Researcher: The target is UPF0102 protein EYC68_19600 from a Chloroflexota bacterium: MATNTHARKNFGDSAERLAALHLEQNGYQILARNVRTRYGEIDLVAQDADGLAFVEVKARRTRNHGAPEEALTPRKQLKLVQLGDTFIAEHELFHDKAWRIDVVAIELDKTGKLIRVEIIKNAVQM

The starting nanobody, numbered sequentially along its chain, is: QVQLVESGGGLVQAEGSLRLSCLVSGDIFEYYSLGWYRQAPGKQREFVARILSLGKTIYADSVRGRFTISKDNSKKTLYLQMGSLQPEDTAVYYCRLVQGKSYWGQGTQVTVSS

Predicted complex (target, then binder):
């Protein structure tokens, strides 16, 4: 298969598309992307058999520093909860829905080659 | 793991009041939303009220203005203050917590007599 060298683009948008594809392959339905609220943006809103998930996409080129997605700071965790609450409050269809925070971790090597894609379910602990 | 224990149900006359409590054990934190659901005999379980982690409350239309949901984070307890009770409020009431999967309490019976 030939590659299109002139169509290579910024990897940030590609990382979110890769995350969405991986989620769909793992039983999620993508409901919305890049949802803006007055308090920030939700990367992906998705649903699986276990319910509604607000998904944070984390892409890194290397793991040399050893700070993967499991190390969401308390500040980031609180912000994700606030975004989830805001989404629920603004969307009547979801008023009675349980929700969680999932992370999709995308790791690339220094040349940009995909190393792994991992879904971290329920990444904000109770 | 996480356990939810409802209490405060009982028999009450129409127009009466009752307060339900739900004690949540384990590492429950104030960021997740908590809610009350109910199931009357022969009916589907239905949503009653929810308090979001930031404190916003949401009510089913059938209970709005009559019921008040609240929580006390220091006591890890969710409350439902029910007023102006009617016979159609008769049901088993369940509290619910979300953490990956939904966690449900055992339920407490509320019976409203005419």
């Amino acid at each position: 298969m030939a590659t299109n060298t002139h169509a290579r683009k910024n990897f940030g948008d590609s990382a979110e598309r890769l995350a969405a594809l991986h989620l769909e392959q793992n039983g999620y339905q993508i409901l919305a992307r890049n949802v803006r609220t007055r308090y920030g943006e939700i990367d992906l809103v998705a649903q699986d058999a276990d319910g509604l998930a607000f998904v944070e996409v984390k892409a890194r080129r290397t793991r040399n520093h050893g700070a993967p997605e499991e190390a969401l700071t308390p500040r980031k965790q609180l912000k994700l909860v606030q975004l989830g609450d805001t989404f629920i409050a603004e969307h009547e269809l979801f008023h009675d829905k349980a929700w969680r925070i999932d992370v999709v971790a995308i790791e690339l090597d220094k040349t940009g080659k995909l190393i792994r894609v991992e879904i971290i379910k329920n990444a904000v602990q109770m | 793991q996480v356990q939810l224990v409802e209490s405060g149900g009982g028999l009450v006359q129409a127009e009466g009041s009752l307060r339900l409590s739900c004690l949540v054990s384990g590492d429950i934190f104030e960021y997740y939303s908590l809610g009350w659901y109910r199931q009357a005999p022969g009916k589907q379980r239905e949503f009653v009220a929810r308090i979001l982690s930031l404190g916003k409350t949401i009510y089913a239309d059938s209970v709005r203005g009559r019921f008040t949901i609240s929580k006390d984070n220091s006591k890890k307890t969710l409350y439902l203050q029910m007023g102006s009770l009617q016979p159609e409020d008769t049901a088993v009431y369940y509290c619910r917590l979300v953490q990956g999967k939904s966690y449900w309490g055992q339920g407490t019976q509320v019976t409203v007599s005419s």

Where do they meet?

Modeller: The site spans a target helix carrying L78, V81, Q82, D85, I88 and A89, a loop from F94 to W99, and the tail from V124 to M126. The binder meets it with all three CDRs and some framework residues. Every structure and outcome here is computed, by predicting the complex and scoring its interface, rather than measured.

Researcher: The first step is S to V at position 53, in CDR2.

Modeller: Predicted affinity rises, so this becomes the parent sequence. Valine gives up serine's side-chain hydrogen bond to target D85 but keeps the backbone one and rests against that residue. Binder Q99 and K101 also gain hydrogen bonds to the target's tail. A small nonpolar group seems to suit this spot.

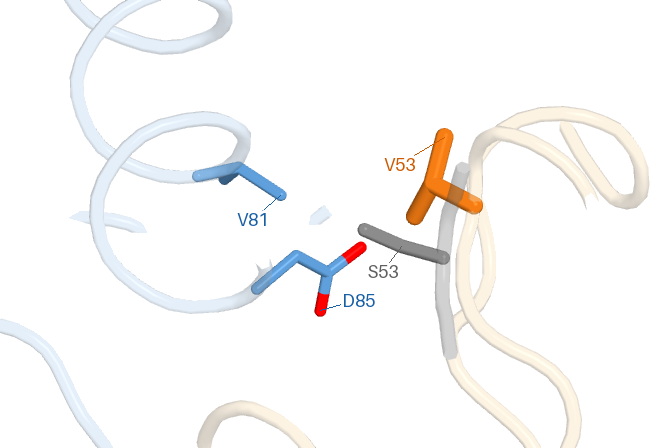
S to V at position 53 beside target V81 and D85, with the old side chain gray, the new one orange and target residues blue. Dashes in these pictures mark polar contacts in a single prediction; some don't hold up in repeat predictions, and the text doesn't count them.

Researcher: What about V to I at position 98, in CDR3?

Modeller: It is a poorer predicted binder and is dropped. Isoleucine still touches target A98, but valine's backbone hydrogen bond with target W99 disappears, as do both new bonds to the tail. The different shape may nudge CDR3 out of position.

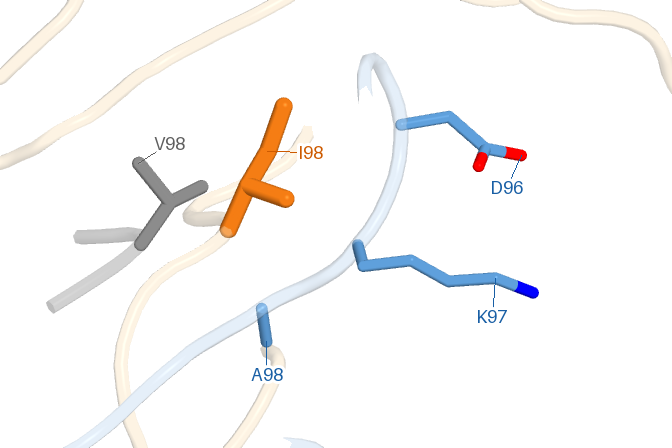
V to I at position 98, with target D96, K97 and A98.

Researcher: And F to G at position 29, in CDR1?

Modeller: This is superior by the score and is carried forward. Neither residue steadily touches the target, so the effect is probably indirect. Binder Y31 gains target V81 and V124, and binder Y37 settles against target D96. Meanwhile binder I28 and Y32 leave target M126, and binder V98 loses its backbone bond.

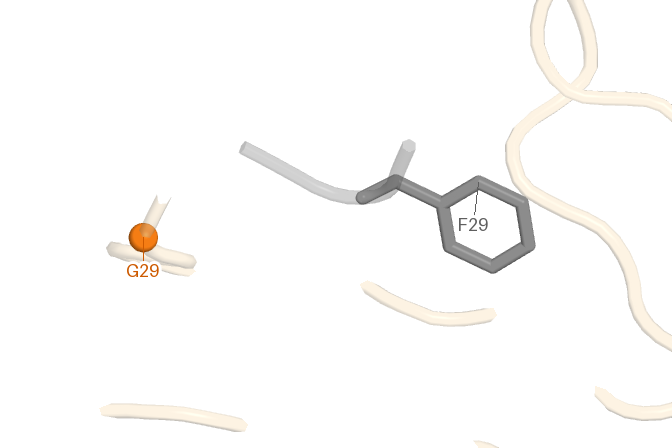
F to G at position 29, with the old binder laid onto the new pose and no target residue near enough to draw.

Researcher: How does I to S at position 58, in CDR2, fare?

Modeller: Predicted affinity falls sharply, and the parent sequence stays. Isoleucine lies against target H95, whereas the serine variant cannot be placed reliably. Serine is probably too small and polar to cover that ring.

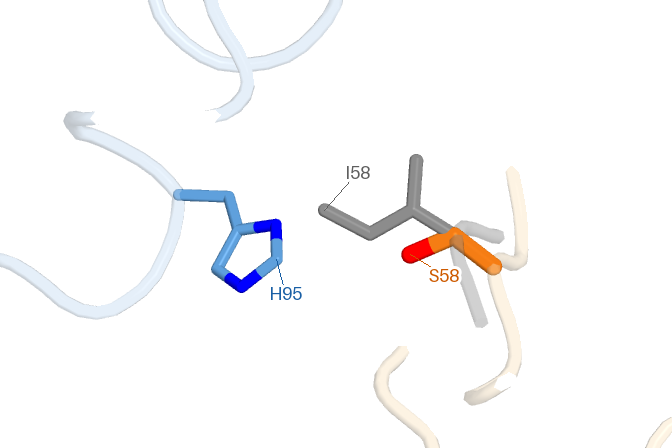
I to S at position 58, with target H95.

Researcher: Now take L to F at position 52, G to Y at 55, I to F at 58 and G to R at 100 together.

Modeller: The set is far inferior by the score and is discarded, with no dependable pose. In the parent sequence, L52 contacts target D85, I88 and A89, I58 meets target H95, and both glycines graze the target. Every replacement is larger, so crowding is plausible, but none can be singled out.

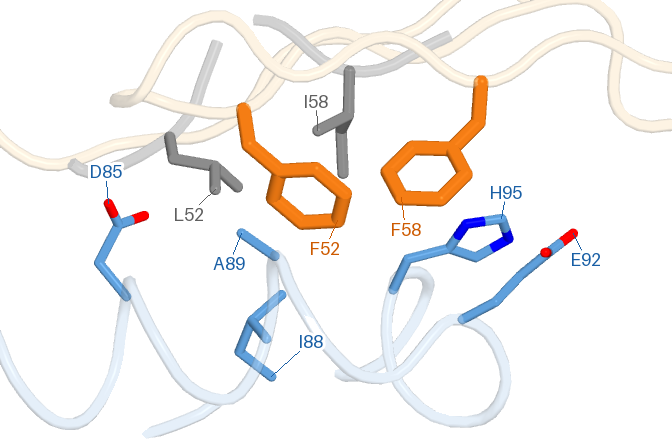
L to F at position 52 and I to F at 58, with target D85, I88, A89, E92 and H95.

Researcher: What does V to F at position 98 do?

Modeller: Predicted affinity is essentially unchanged, so valine stays. The ring reaches target K97 as well as A98, and binder D61 is no longer near the like-charged target E92, yet neither brings a net gain. Since phenylalanine fits, size alone cannot explain the isoleucine result.

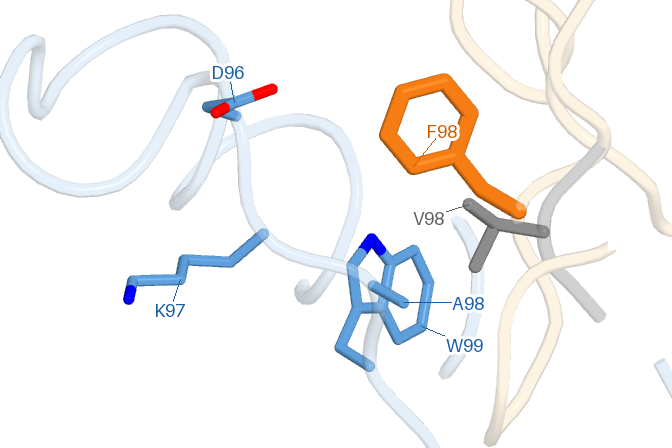
V to F at position 98, with target D96, K97, A98 and W99.

Researcher: Next is R to G at position 50, in CDR2.

Modeller: That gives a much poorer predicted binder, which is set aside. Arginine hydrogen-bonds to the backbone of target H95 and K97, while glycine makes no lasting contact. Binder F47 picks up target H95, but that apparently cannot replace those bonds.

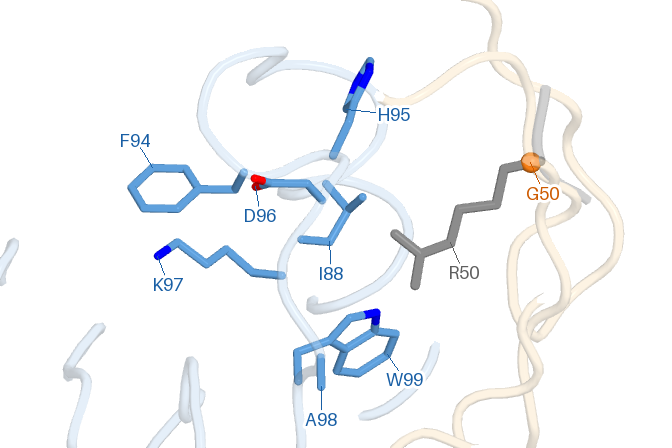
R to G at position 50, with target I88 and F94 through W99.

Researcher: And L to N at position 54, in CDR2?

Modeller: Predicted affinity falls a long way, so leucine stays. It nestles against target L78, V81 and Q82, and its backbone bonds to target D85. With asparagine the placement is uncertain. A polar amide is probably a poor match for this largely nonpolar patch.

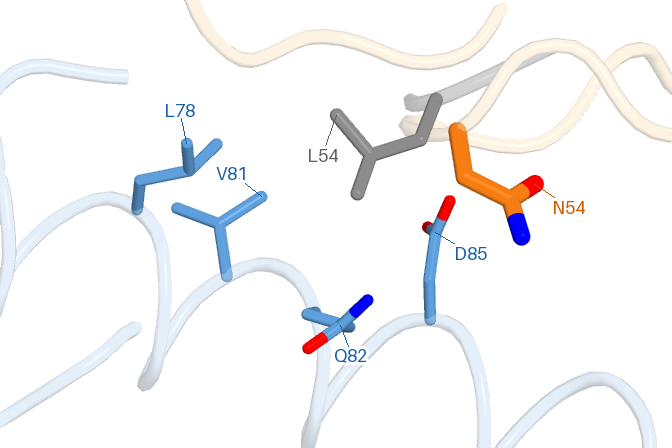
L to N at position 54, laid onto the earlier design's pose, with target L78, V81, Q82 and D85.

Researcher: What about L to E at position 54?

Modeller: It too is far inferior by the score and is dropped, again without a trustworthy pose. Glutamate would put a charge on that patch, close to the similarly negative target D85.

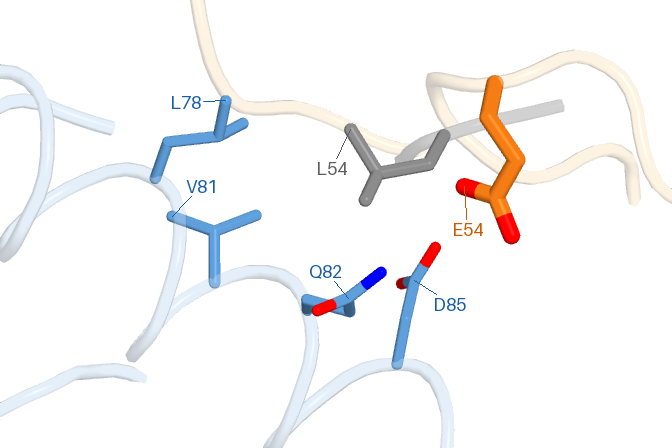
L to E at position 54, laid onto the earlier design's pose, with target L78, V81, Q82 and D85.

Researcher: Consider Y to F at position 31, L to M at 34, K to G at 56 and V to F at 98.

Modeller: Together they make a better predicted binder, the new parent sequence. In CDR1, F31 keeps tyrosine's contacts with target L78, V81, V124 and M126, and position 34 stays clear of the target. Binder positions 56 and 52 both let go of target A89. F98 adds target K97, and binder D61 again parts from target E92. F98 was neutral alone, and the contacts do not reveal the source of the gain.

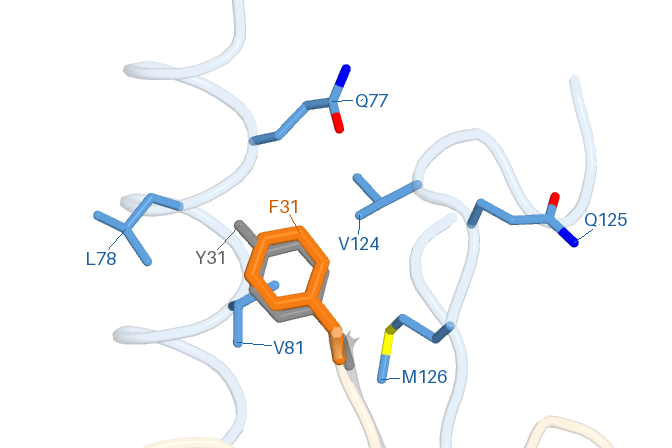
Y to F at position 31, with target Q77, L78, V81, V124, Q125 and M126.

Researcher: How about Q to D at position 99, in CDR3?

Modeller: Predicted affinity falls steeply, and glutamine is retained. It lies against target M126 and hydrogen-bonds to its backbone. The aspartate variant has no reliable placement, perhaps because this shorter, charged side chain cannot donate such a bond.

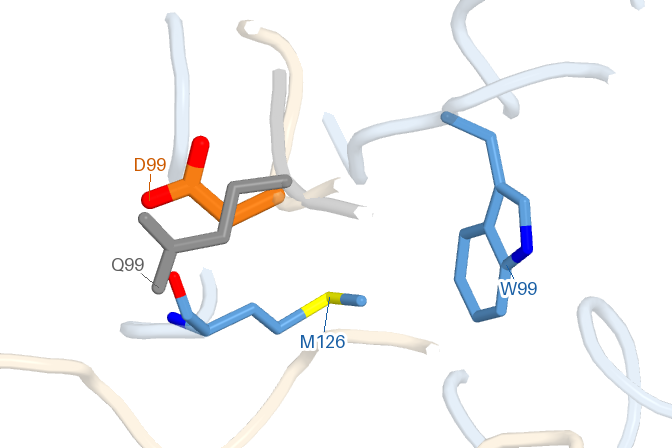
Q to D at position 99, laid onto the earlier design's pose, with target W99 and M126.

Researcher: And L to G at position 54?

Modeller: The result is a much poorer predicted binder and is not kept. The backbone bond to target D85 survives, but the contacts with target L78, V81 and Q82 vanish, and binder V53 loses target W99. With asparagine and glutamate, this suggests that leucine's nonpolar bulk is what matters.

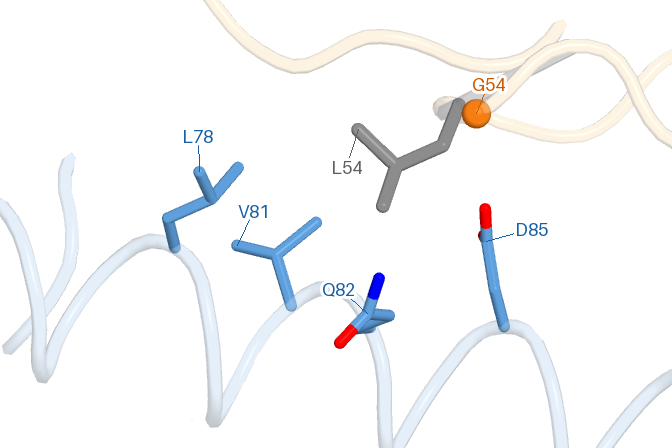
L to G at position 54, with target L78, V81, Q82 and D85.

Researcher: What happens with V to P at position 53?

Modeller: By the score it is greatly inferior, so valine remains. Valine sits among target V81, D85 and W99, with a backbone bond to D85. The proline variant's pose is uncertain, but proline lacks the backbone NH that serine and valine can donate, and may also distort the loop.

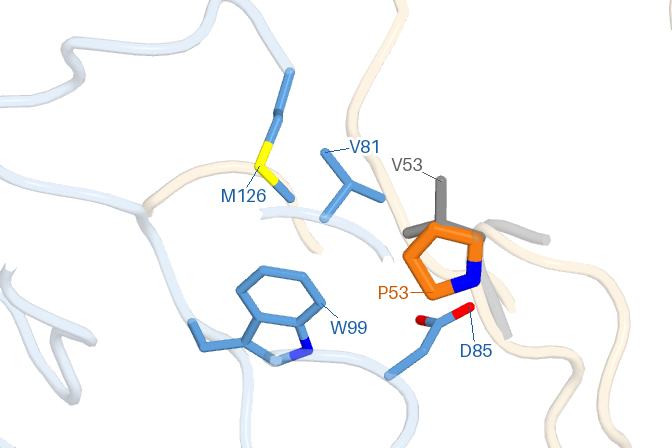
V to P at position 53, laid onto the earlier design's pose, with target V81, D85, W99 and M126.

Researcher: Now combine R to F at position 50, V to Y at 53, R to N at 96 and Q to R at 99.

Modeller: Predicted affinity falls heavily, no credible pose emerges, and the set is dropped. It replaces side chains that bond to the target backbone at H95, D96, K97 and M126, and puts a large ring in valine's place by the helix. The blame cannot be apportioned.

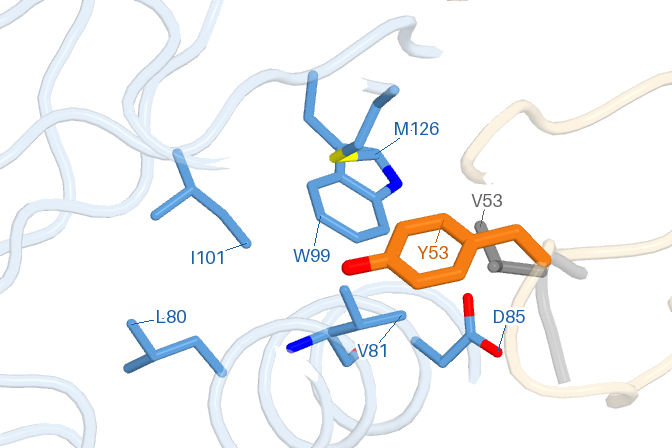
V to Y at position 53, laid onto the earlier design's pose, with target L80, V81, D85, W99, I101 and M126.

Researcher: What about R to G at position 96, in CDR3?

Modeller: This is a better predicted binder and becomes the parent sequence. Arginine's hydrogen bond to the backbone of target D96 goes, and glycine makes no steady contact. However, binder Y37 gains a bond to the backbone of target H95, binder R50 reaches target I88, and binder I58 reaches target A89. Removing a long side chain may let the surfaces settle together.

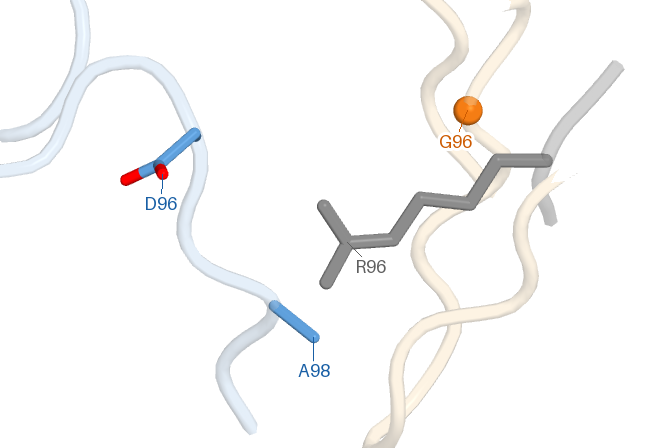
R to G at position 96, with target D96 and A98.

Researcher: And R to D at position 50?

Modeller: It is far inferior by the score, so arginine stays. Arginine touches target I88 and bonds to the backbone of target H95 and K97. The aspartate variant cannot be placed with confidence. Like glycine, it presumably lacks the reach and the hydrogen-bond donors.

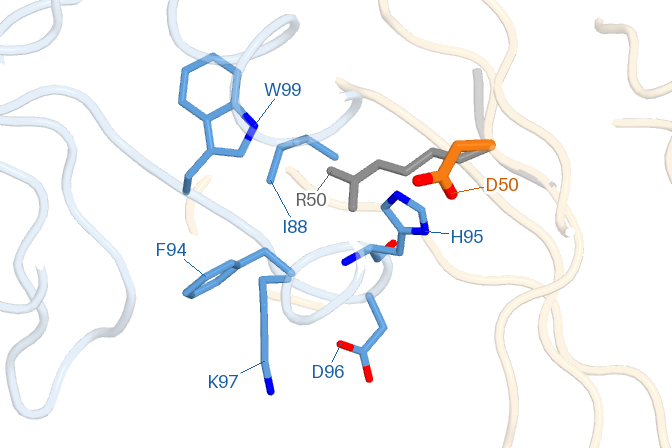
R to D at position 50, laid onto the earlier design's pose, with target I88, F94, H95, D96, K97 and W99.

Researcher: Which design comes out on top?

Modeller: The one carrying G29, F31, M34, V53, G56, G96 and F98. It is a far better predicted binder than the start, with a confidently modelled interface: QVQLVESGGGLVQAEGSLRLSCLVSGDIGEFYSMGWYRQAPGKQREFVARILVLGGTIYADSVRGRFTISKDNSKKTLYLQMGSLQPEDTAVYYCGLFQGKSYWGQGTQVTVSS

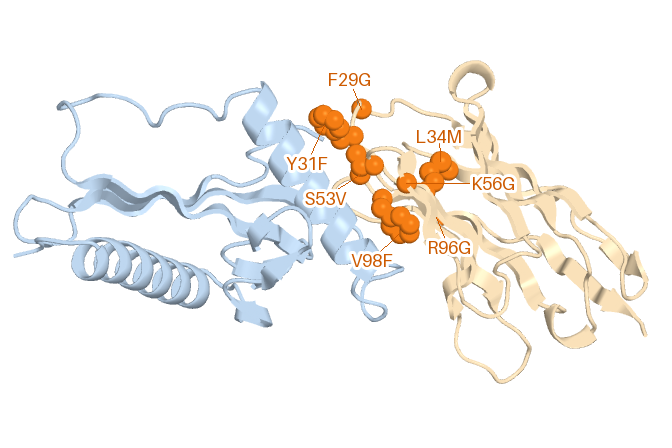
The final complex, with the target pale blue, the binder pale orange and side chains that differ from the start as orange spheres.

Researcher: So what does this target want from a binder?

Modeller: The predictions favor nonpolar side chains along the target helix: binder L52, a compact valine at 53 and leucine at 54, with the backbone at 53 and 54 free to bond to target D85. Binder I58 covers target A89 and H95, and an aromatic ring at 31 spans target L78 and the tail.

Against the target loop, they favor arginine at binder position 50 to bond to the backbone, supported by framework Y37 and F47 and a salt bridge from binder R45 to target D96. In CDR3, they favor glutamine at 99 against target M126 and either valine or phenylalanine at 98, while G100 pairs with the backbone of target W99. Glycine is preferred to the original bulky residues at 29 and 96.

They argue against glycine or aspartate at 50, proline at 53, glycine or polar residues at 54, serine at 58, isoleucine at 98 and aspartate at 99.